Client: My target is acetoacetate decarboxylase from Actinomycetota, possibly just one domain of it: MNRYAALTRDPETADLGPDGPKMWSLNLVAHYETDADLVAAVLPRPLEPTDPVVRVNLARVDMPNMTVPLQAGTFSVACRHGDVHGYYDLLMLMSTEGAVTGGRETFGEPKKIGAVSLERTGEGVGAEIVGVMQRAGVDIVEIRGPVAEVLDPGPVSERFAFYYKFLLDPAGDGFDHDPTFVRVRRTQENRRAERVDATIVLRDSAVDPVADLPVRRVIDAVFTESHQTQIGTIVGTVPGEWVWPFRHQRYDGLMARLAPVATGSR

My starting nanobody is: QVQLQESGGGLVQAGGSLRLSCVASGRDFRVNLMVWFRQAPGKERKFVAAIKDDETRYAESVKGRFTISRDNAKNTVHLQMNSLKPEDTAVYYCHSFFEIIAEFYWGKGTQVTVSS

Predicted starting complex, target first:
């Protein structure tokens, strides 16, 4: 038997249903206000800025074929395409290679390998929640605080995200094809929800410079246990020249070249 | 957390009226867009009416019969439904956009049944 050989028939797969695969997760989601000009500066065309808001999600995702939950984190800025408001992810950390390669190749998500912890001590009001995104030895995002209020789980919510799906030309001449502009619709139905009186700390990193988008005001932080779905749509293609100036956002080697160089070096 | 609560559904005879309400509450109420959708059994959800600031829009099938309005003092959107027909029978859903967190929310729905 040669499992690398061409399939003689498709293997059985999970039923995805009309809204795509369903996932259970624990999430700590915070929104904070930052500077509007900084948000506008990170958005490739055709995305437009909206409110100067950063969204951070720190999650443990229950994957049915894994013995350990997937660690997942996102760091996103608010934007819109036409009348559709949503988020553009600057950084996504995933604890597994499969989540990174799958997300990059399916949706154009800017995924990197990293660690995301989400811990609770106690239950109900007064319980301490701590979430951390860690990469390259740096705790780049830390969100912590006590549960201040047990919330009604609330209604089903929808959130949109926008991505650029592309591969680089092997001769180094830009993209091999113009990028595909992707929109992902995510739904969330909470089983539980708790408001967290959170503080947010950002730490600089040469490869993940999240601290360049400073915390001016924490808007909210909510811990949830939820059922989530996602499904993507190809919106169209966009000229490579709209996206090329932003490609460093997903490549450590390119991002690291922007780190400050000491003025005394020769 | 955001809360959306629909009310005002029920059973009514053809030609009658109902007034649906959707009360929105949450950390940041600032709601730019409120939409009513409806879903008949075995059908897809369909747009009924929307209000964004002072602008209203209606599905062709309800123009002249339904009126959407907003009471910002009470964080409430209403759908006045007049001259109801059996084909208006559906679950009616409130759908809102909460601007500051850029999220859309669905209510749980309220049943409207129009008998002939």
């Amino acid at each position: 038997m040669n499992r690398y050989a061409a399939l003689t028939r498709d293997p059985e797969t999970a039923d995805l249903g009309p809204d795509g695969p369903k996932m259970w997760s624990l999430n700590l989601v915070a929104h904070y206000e930052t500077d509007a000009d900084l948000v506008a500066a990170v958005l490739p065309r055709p995305l437009e800025p909206t409110d100067p808001v950063v969204r951070v999600n720190l999650a443990r995702v229950d994957m049915p074929n894994m013995t350990v939950p997937l660690q997942a984190g996102t760091f996103s800025v608010a934007c819109r395409h036409g009348d559709v408001h949503g988020y553009y992810d600057l950084l996504m950390l995933m604890s597994t290679e499969g989540a990174v390669t799958g997300g990059r190749e399916t949706f154009g998500e800017p995924k990197k390998i990293g660690a995301v912890s989400l811990e609770r001590t106690g239950e109900g009001v007064g319980a301490e929640i701590v979430g951390v995104m860690q990469r390259a030895g740096v705790d780049i995002v830390e969100i912590r605080g006590p549960v201040a209020e047990v919330l009604d789980p609330g209604p089903v919510s929808e959130r949109f995200a926008f991505y650029y799906k592309f591969l680089l030309d092997p001769a180094g001449d830009g993209f091999d094809h113009d990028p595909t502009f992707v929109r992902v619709r995510r739904t969330q139905e909470n089983r539980r929800a708790e408001r967290v009186d959170a503080t947010i700390v950002l730490r600089d990193s040469a490869v993940d410079p999240v601290a360049d988008l400073p915390v001016r005001r924490v808007i909210d932080a909510v811990f949830t246990e939820s059922h989530q779905t996602q499904i993507g749509t190809i919106v169209g293609t966009v000229p490579g020249e709209w996206v090329w100036p932003f490609r460093h956002q997903r490549y450590d080697g390119l991002m690291a070249r922007l780190a400050p160089v000491a003025t005394g070096s020769r | 957390q955001v809360q959306l609560q629909e009310s005002g559904g029920g059973l009514v005879q053809a030609g009658g009226s109902l007034r649906l309400s959707c009360v929105a509450s949450g950390r940041d109420f600032r709601v730019n867009l409120m939409v009513w959708f409806r879903q008949a059994p075995g059908k897809e959800r369909k747009f009924v009416a929307a209000i964004k600031d002072d602008e209203t829009r209606y599905a062709e099938s309800v123009k002249g019969r339904f009126t959407i309005s907003r009471d910002n003092a009470k964080n409430t959107v209403h759908l006045q439904m007049n001259s109801l027909k059996p084909e208006d029978t559906a679950v009616y859903y409130c759908h809102s956009f909460f601007e500051i967190i850029a999220e859309f929310y669905w209510g749980k729905g309220t049943q409207v049944t129009v008998s002939s």

Where is the site?

Consultant: It includes target strand residues H31, V53, H85 to Y87, E149, S157 to R159, R195 and I219, with loop residues D51, L151, D152 and G154 to V156. Numbering runs sequentially along each chain, without an antibody scheme. Every structure and change in binding here is computed, with none measured.

Client: What do R27V, I100F and A102S do to the nanobody?

Consultant: R27 is in CDR1 and the other two are in CDR3. Their contacts are unknown because the starting design has no reliable placement on the target. This mutant ranks lower. Its placement is also uncertain, so there is no structural explanation.

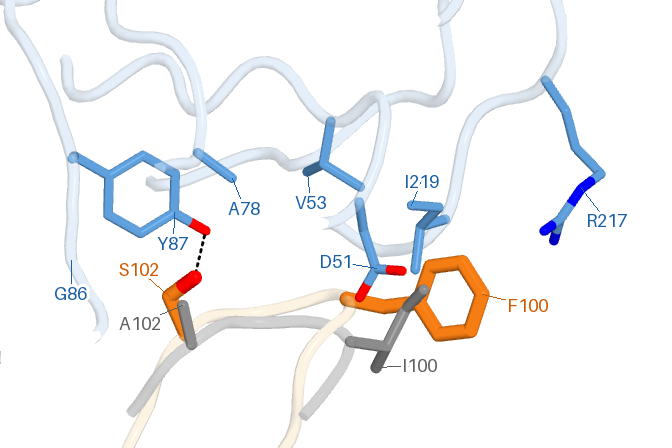
Binder mutations I100F and A102S are shown near target D51, Y87 and I219, with old side chains gray, new ones orange and target residues blue. In every panel, a dashed line is a polar contact in that particular model; some don't hold up in repeat predictions, and the text doesn't count them.

Client: And R27L with A102I?

Consultant: Both put branched hydrocarbon side chains where the original contacts are unknown. The pair ranks lower, leaving the starting design as the running best. There is still no dependable pose, and neither mutation can be blamed alone.

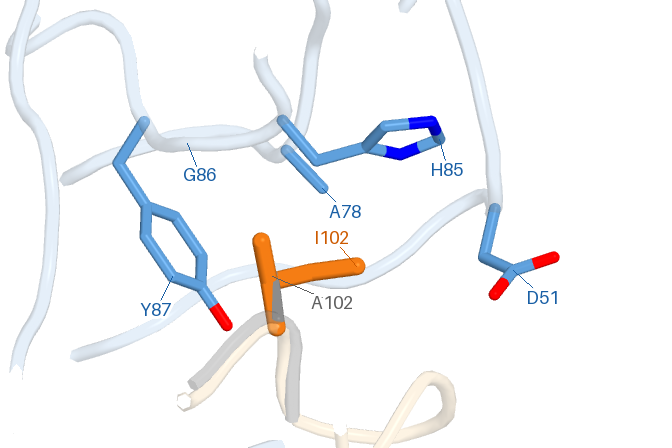
Binder mutation A102I is shown with target H85, G86 and Y87.

Client: What about F97L?

Consultant: It trades a CDR3 aromatic ring, contacts unknown, for a smaller aliphatic side chain. The mutant ranks higher and becomes the running best. A credible pose now appears, with binder L97 resting against target H85. Leucine may fit more easily in this background, though there is no earlier pose to compare.

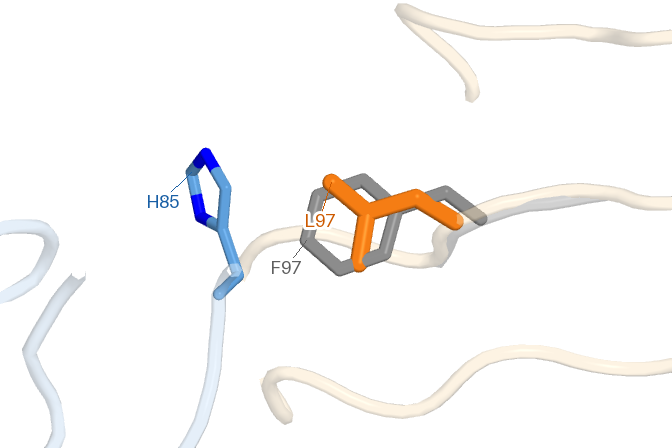
Binder mutation F97L is shown beside target H85.

Client: How do R27E and Y105R fare together?

Consultant: Binder R27 sits near the similarly charged target R195, while Y105 in CDR3 lies against target P155 and S157. The combination ranks far lower, and the pose becomes unreliable. Losing the tyrosine's packing may outweigh any relief of charge repulsion, but the two effects aren't separated.

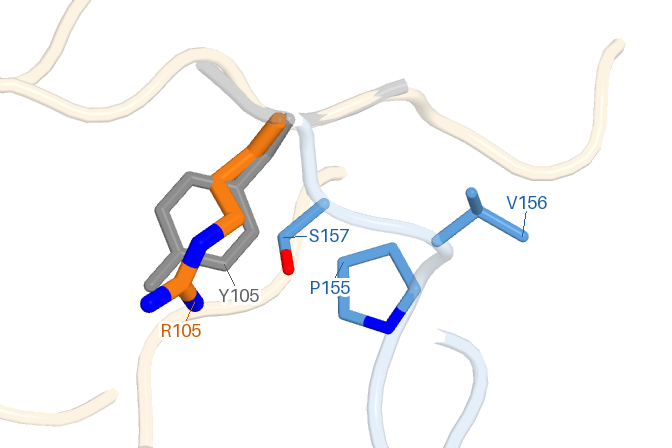
Binder mutation Y105R is overlaid on the earlier pose, near target P155, V156 and S157.

Client: What happens with F104H?

Consultant: F104 in CDR3 makes a backbone-to-backbone hydrogen bond with target E158 and leans on target F160. Histidine ranks lower. With no trustworthy pose, its contacts can't be read. It may give up hydrophobic contact without supplying a well-placed polar one in return.

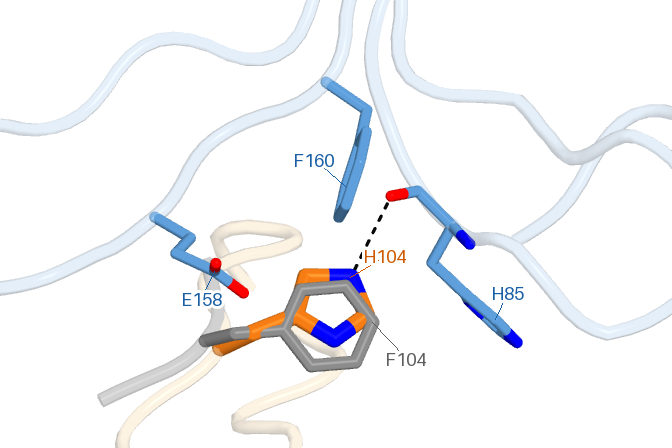
Binder mutation F104H is shown with target H85, E158 and F160.

Client: And D28Y plus E103W?

Consultant: D28 in CDR1 has no consistent partner, whereas E103 in CDR3 forms salt bridges with target R55 and R159. This mutant ranks far lower and can't be placed with confidence. Replacing an acid with a bulky ring beside two arginines is the likelier cause, though D28Y could contribute.

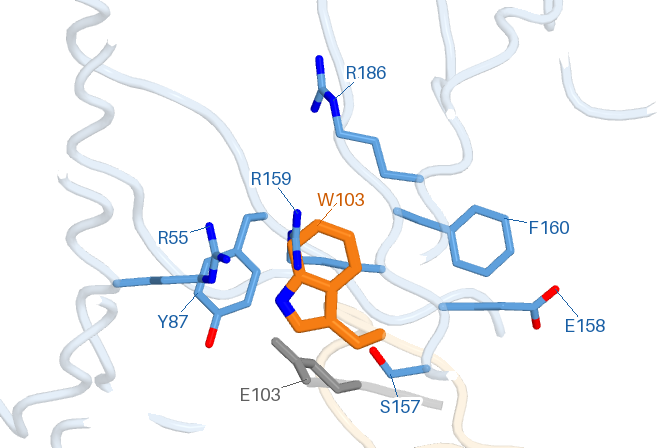
Binder mutation E103W is overlaid on the earlier pose, near target R55, S157 and R159.

Client: What about D28V, A102V and F104R?

Consultant: Binder D28 makes no lasting contact, A102 nestles against target H85, G86 and Y87, and F104 meets target E158 and F160. The trio ranks far lower, with no settled pose. Valine may crowd the alanine's niche, or arginine may be unwelcome near the target's own arginines.

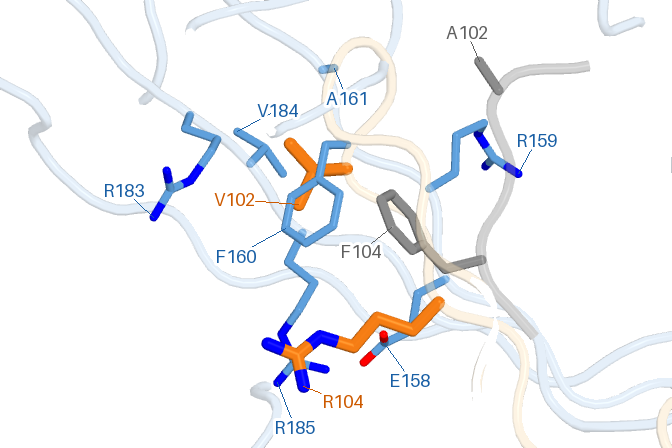
Binder mutations F104R and A102V are overlaid on the earlier pose, with target E158, F160, R183 and R185.

Client: What does E99K do?

Consultant: E99 in CDR3 touches target H85 and lies near another acid, target D51. The charge reversal ranks higher and joins F97L in the running best. Binder K99 keeps the H85 contact and forms a salt bridge with D51, so the gain probably comes from turning repulsion into attraction.

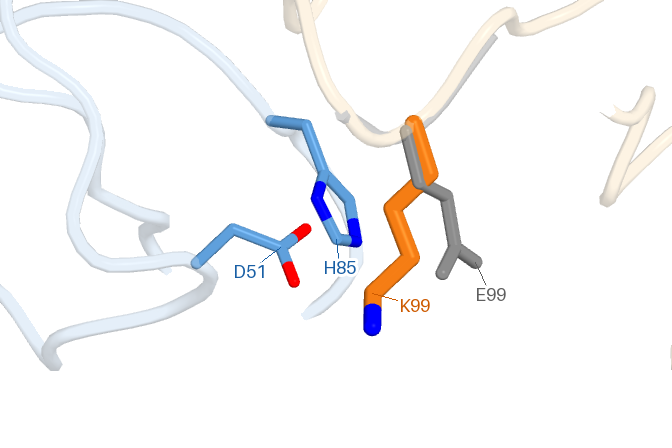
Binder mutation E99K is shown with target D51 and H85.

Client: And I100L next door?

Consultant: I100 in CDR3 sits against target I219. Leucine ranks about the same, so the running best is unchanged. It keeps that contact and also reaches target D51, which suggests that either hydrophobic shape serves and the extra contact adds little.

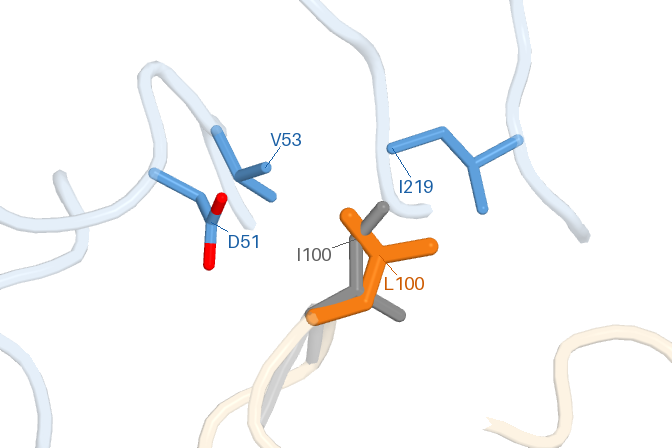
Binder mutation I100L is shown with target D51, V53 and I219.

Client: Suppose L97F, I100L and F104S come together?

Consultant: Binder L97 touches target H85, I100 touches target I219, and F104 pairs with the target backbone at E158 while contacting F160. This mutant ranks higher, and all three mutations enter the running best.

The restored F97 still meets H85, and L100 adds target D51. S104 gives up F160 but keeps the backbone bond and adds another hydrogen bond to E158. Elsewhere, binder F29 gains contact with target D220, while binder H95 loses its hydrogen bond to E158. Serine's small hydroxyl side chain is a plausible source of the gain, since I100L alone is neutral and L97F undoes an earlier improvement, but no mutant isolates it.

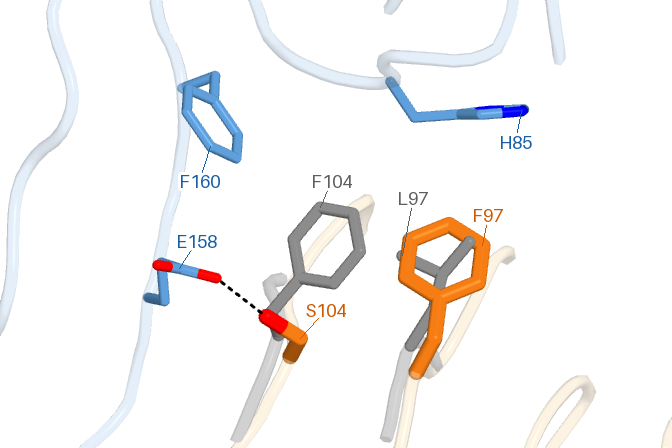
Binder mutations F104S and L97F are shown with target H85, E158 and F160.

Client: How does K99H compare?

Consultant: Binder K99 has its salt bridge to target D51 and lies along target H85. The histidine mutant ranks lower. It still touches H85 but offers D51 only a hydrogen bond, and binder F29 loses target D220. Histidine is shorter and mostly uncharged, so this fits a preference for positive charge here.

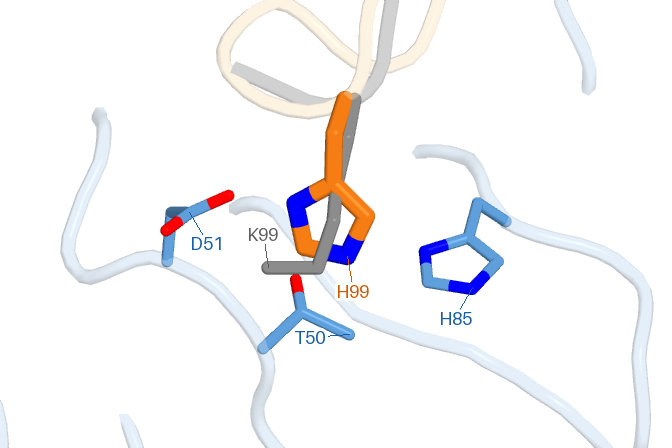
Binder mutation K99H is shown with target T50, D51 and H85.

Client: What about A102R by itself?

Consultant: Binder A102 tucks its methyl group against target H85, G86 and Y87. Arginine ranks far lower and leaves no convincing pose. The space is probably too tight for a long, charged side chain. Serine, isoleucine and valine here also appear in lower-ranking mutants, though always alongside other mutations.

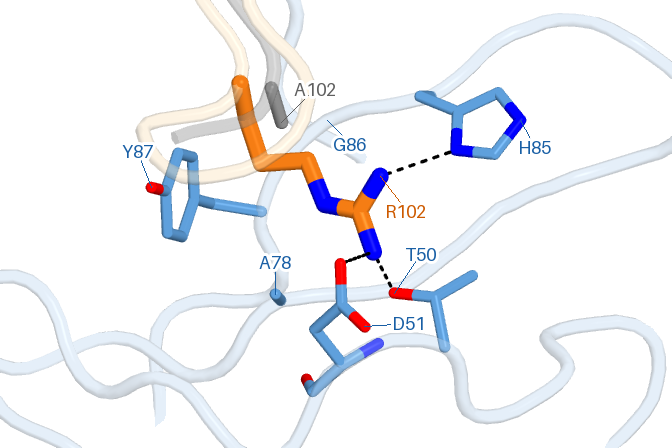
Binder mutation A102R is shown with target D51, H85, G86 and Y87.

Client: And R27G, L100R and Y105L?

Consultant: Binder R27 is near target R195, L100 contacts target D51 and I219, and Y105 covers target P155 and S157. Together the mutations rank far lower, and the placement becomes doubtful. A charge against hydrophobic I219, a lost ring or a more flexible CDR1 could each be responsible.

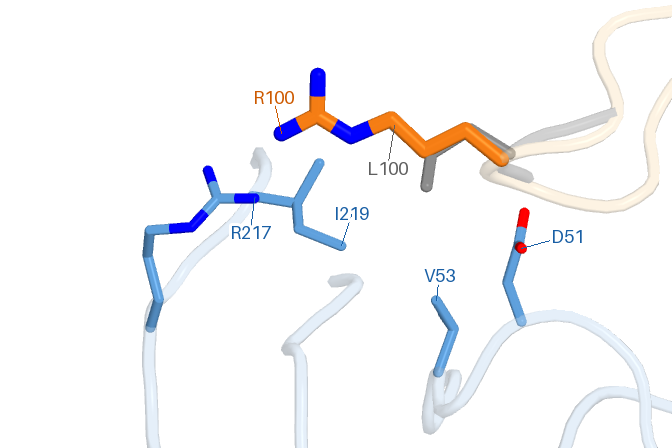
Binder mutation L100R is shown with target D51, V53, R217 and I219.

Client: What does Y105M do alone?

Consultant: It removes the binder ring that lies on target P155 and S157. The result ranks lower. Methionine reaches both residues, but binder V2 loses target P155, and binder F29 loses target I219 and D220. A flat ring may suit the proline better and help hold neighboring parts of the binder in place.

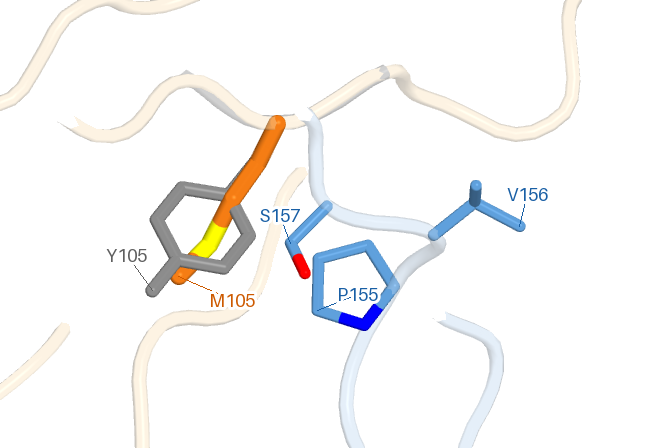
Binder mutation Y105M is shown with target P155, V156 and S157.

Client: What about N32P with F98Y?

Consultant: Neither N32 in CDR1 nor F98 in CDR3 touches the target consistently. The pair ranks higher and becomes the running best. The new residues make no steady contact either, and binder E103 loses its salt bridge to target R159, so contacts don't explain the gain. An effect on loop shape is possible.

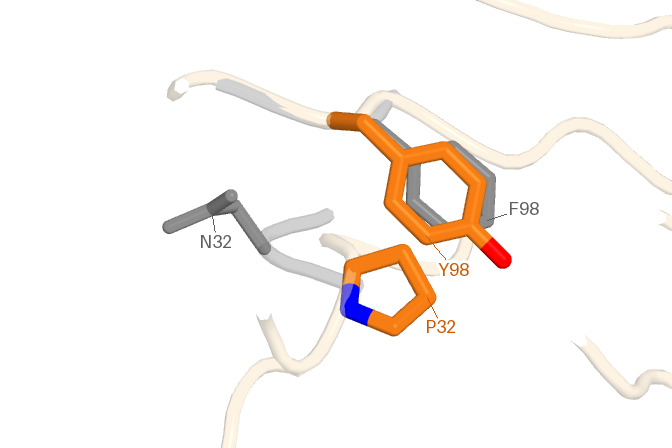
Binder mutations N32P and F98Y are shown, with no target residue close enough to draw.

Client: Which design is best overall?

Consultant: That one, which ranks far higher than the start and has a confidently predicted interface. It carries N32P, F98Y, E99K, I100L and F104S, with position 97 back to phenylalanine.

Its sequence is: QVQLQESGGGLVQAGGSLRLSCVASGRDFRVPLMVWFRQAPGKERKFVAAIKDDETRYAESVKGRFTISRDNAKNTVHLQMNSLKPEDTAVYYCHSFYKLIAESYWGKGTQVTVSS

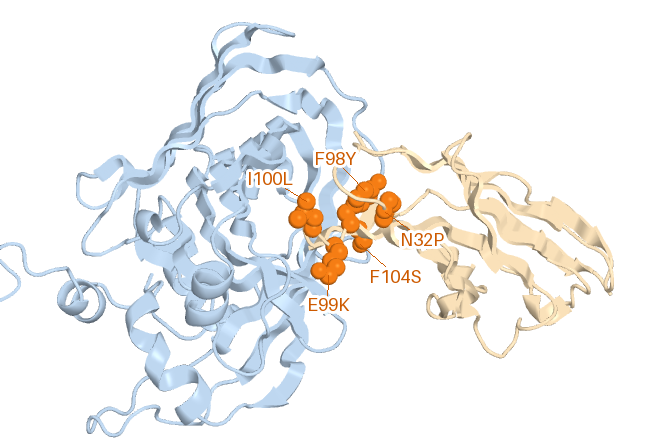
The whole final complex is shown with the target pale blue, the binder pale orange and side chains that differ from the start as orange spheres.

Client: So what does this target want from a binder?

Consultant: The predictions favor an interface carried mainly by CDR3. They support lysine at binder position 99 to pair with target D51, leucine or isoleucine at 100 against target I219, and a small alanine at 102 against target H85 to Y87. Either phenylalanine or leucine at 97 can meet H85, while binder I101 contacts target H31 and Y87.

Further along, binder S104 and framework W106 make backbone hydrogen bonds with target E158 and V156, respectively. Serine at 104 also offers E158 a polar partner, binder E103 hydrogen-bonds to target S157, and tyrosine is favored at 105 over target P155. Binder P32 and Y98 are worth keeping as a pair, though their role is unexplained.

For predicted binding, avoid an acid facing target D51, a bulky residue at binder 102 and loss of the ring at 105. Histidine is disfavored at both 99 and 104. Arginine at 100 and tryptophan at 103 are also suspect, although that evidence comes only from combined mutations.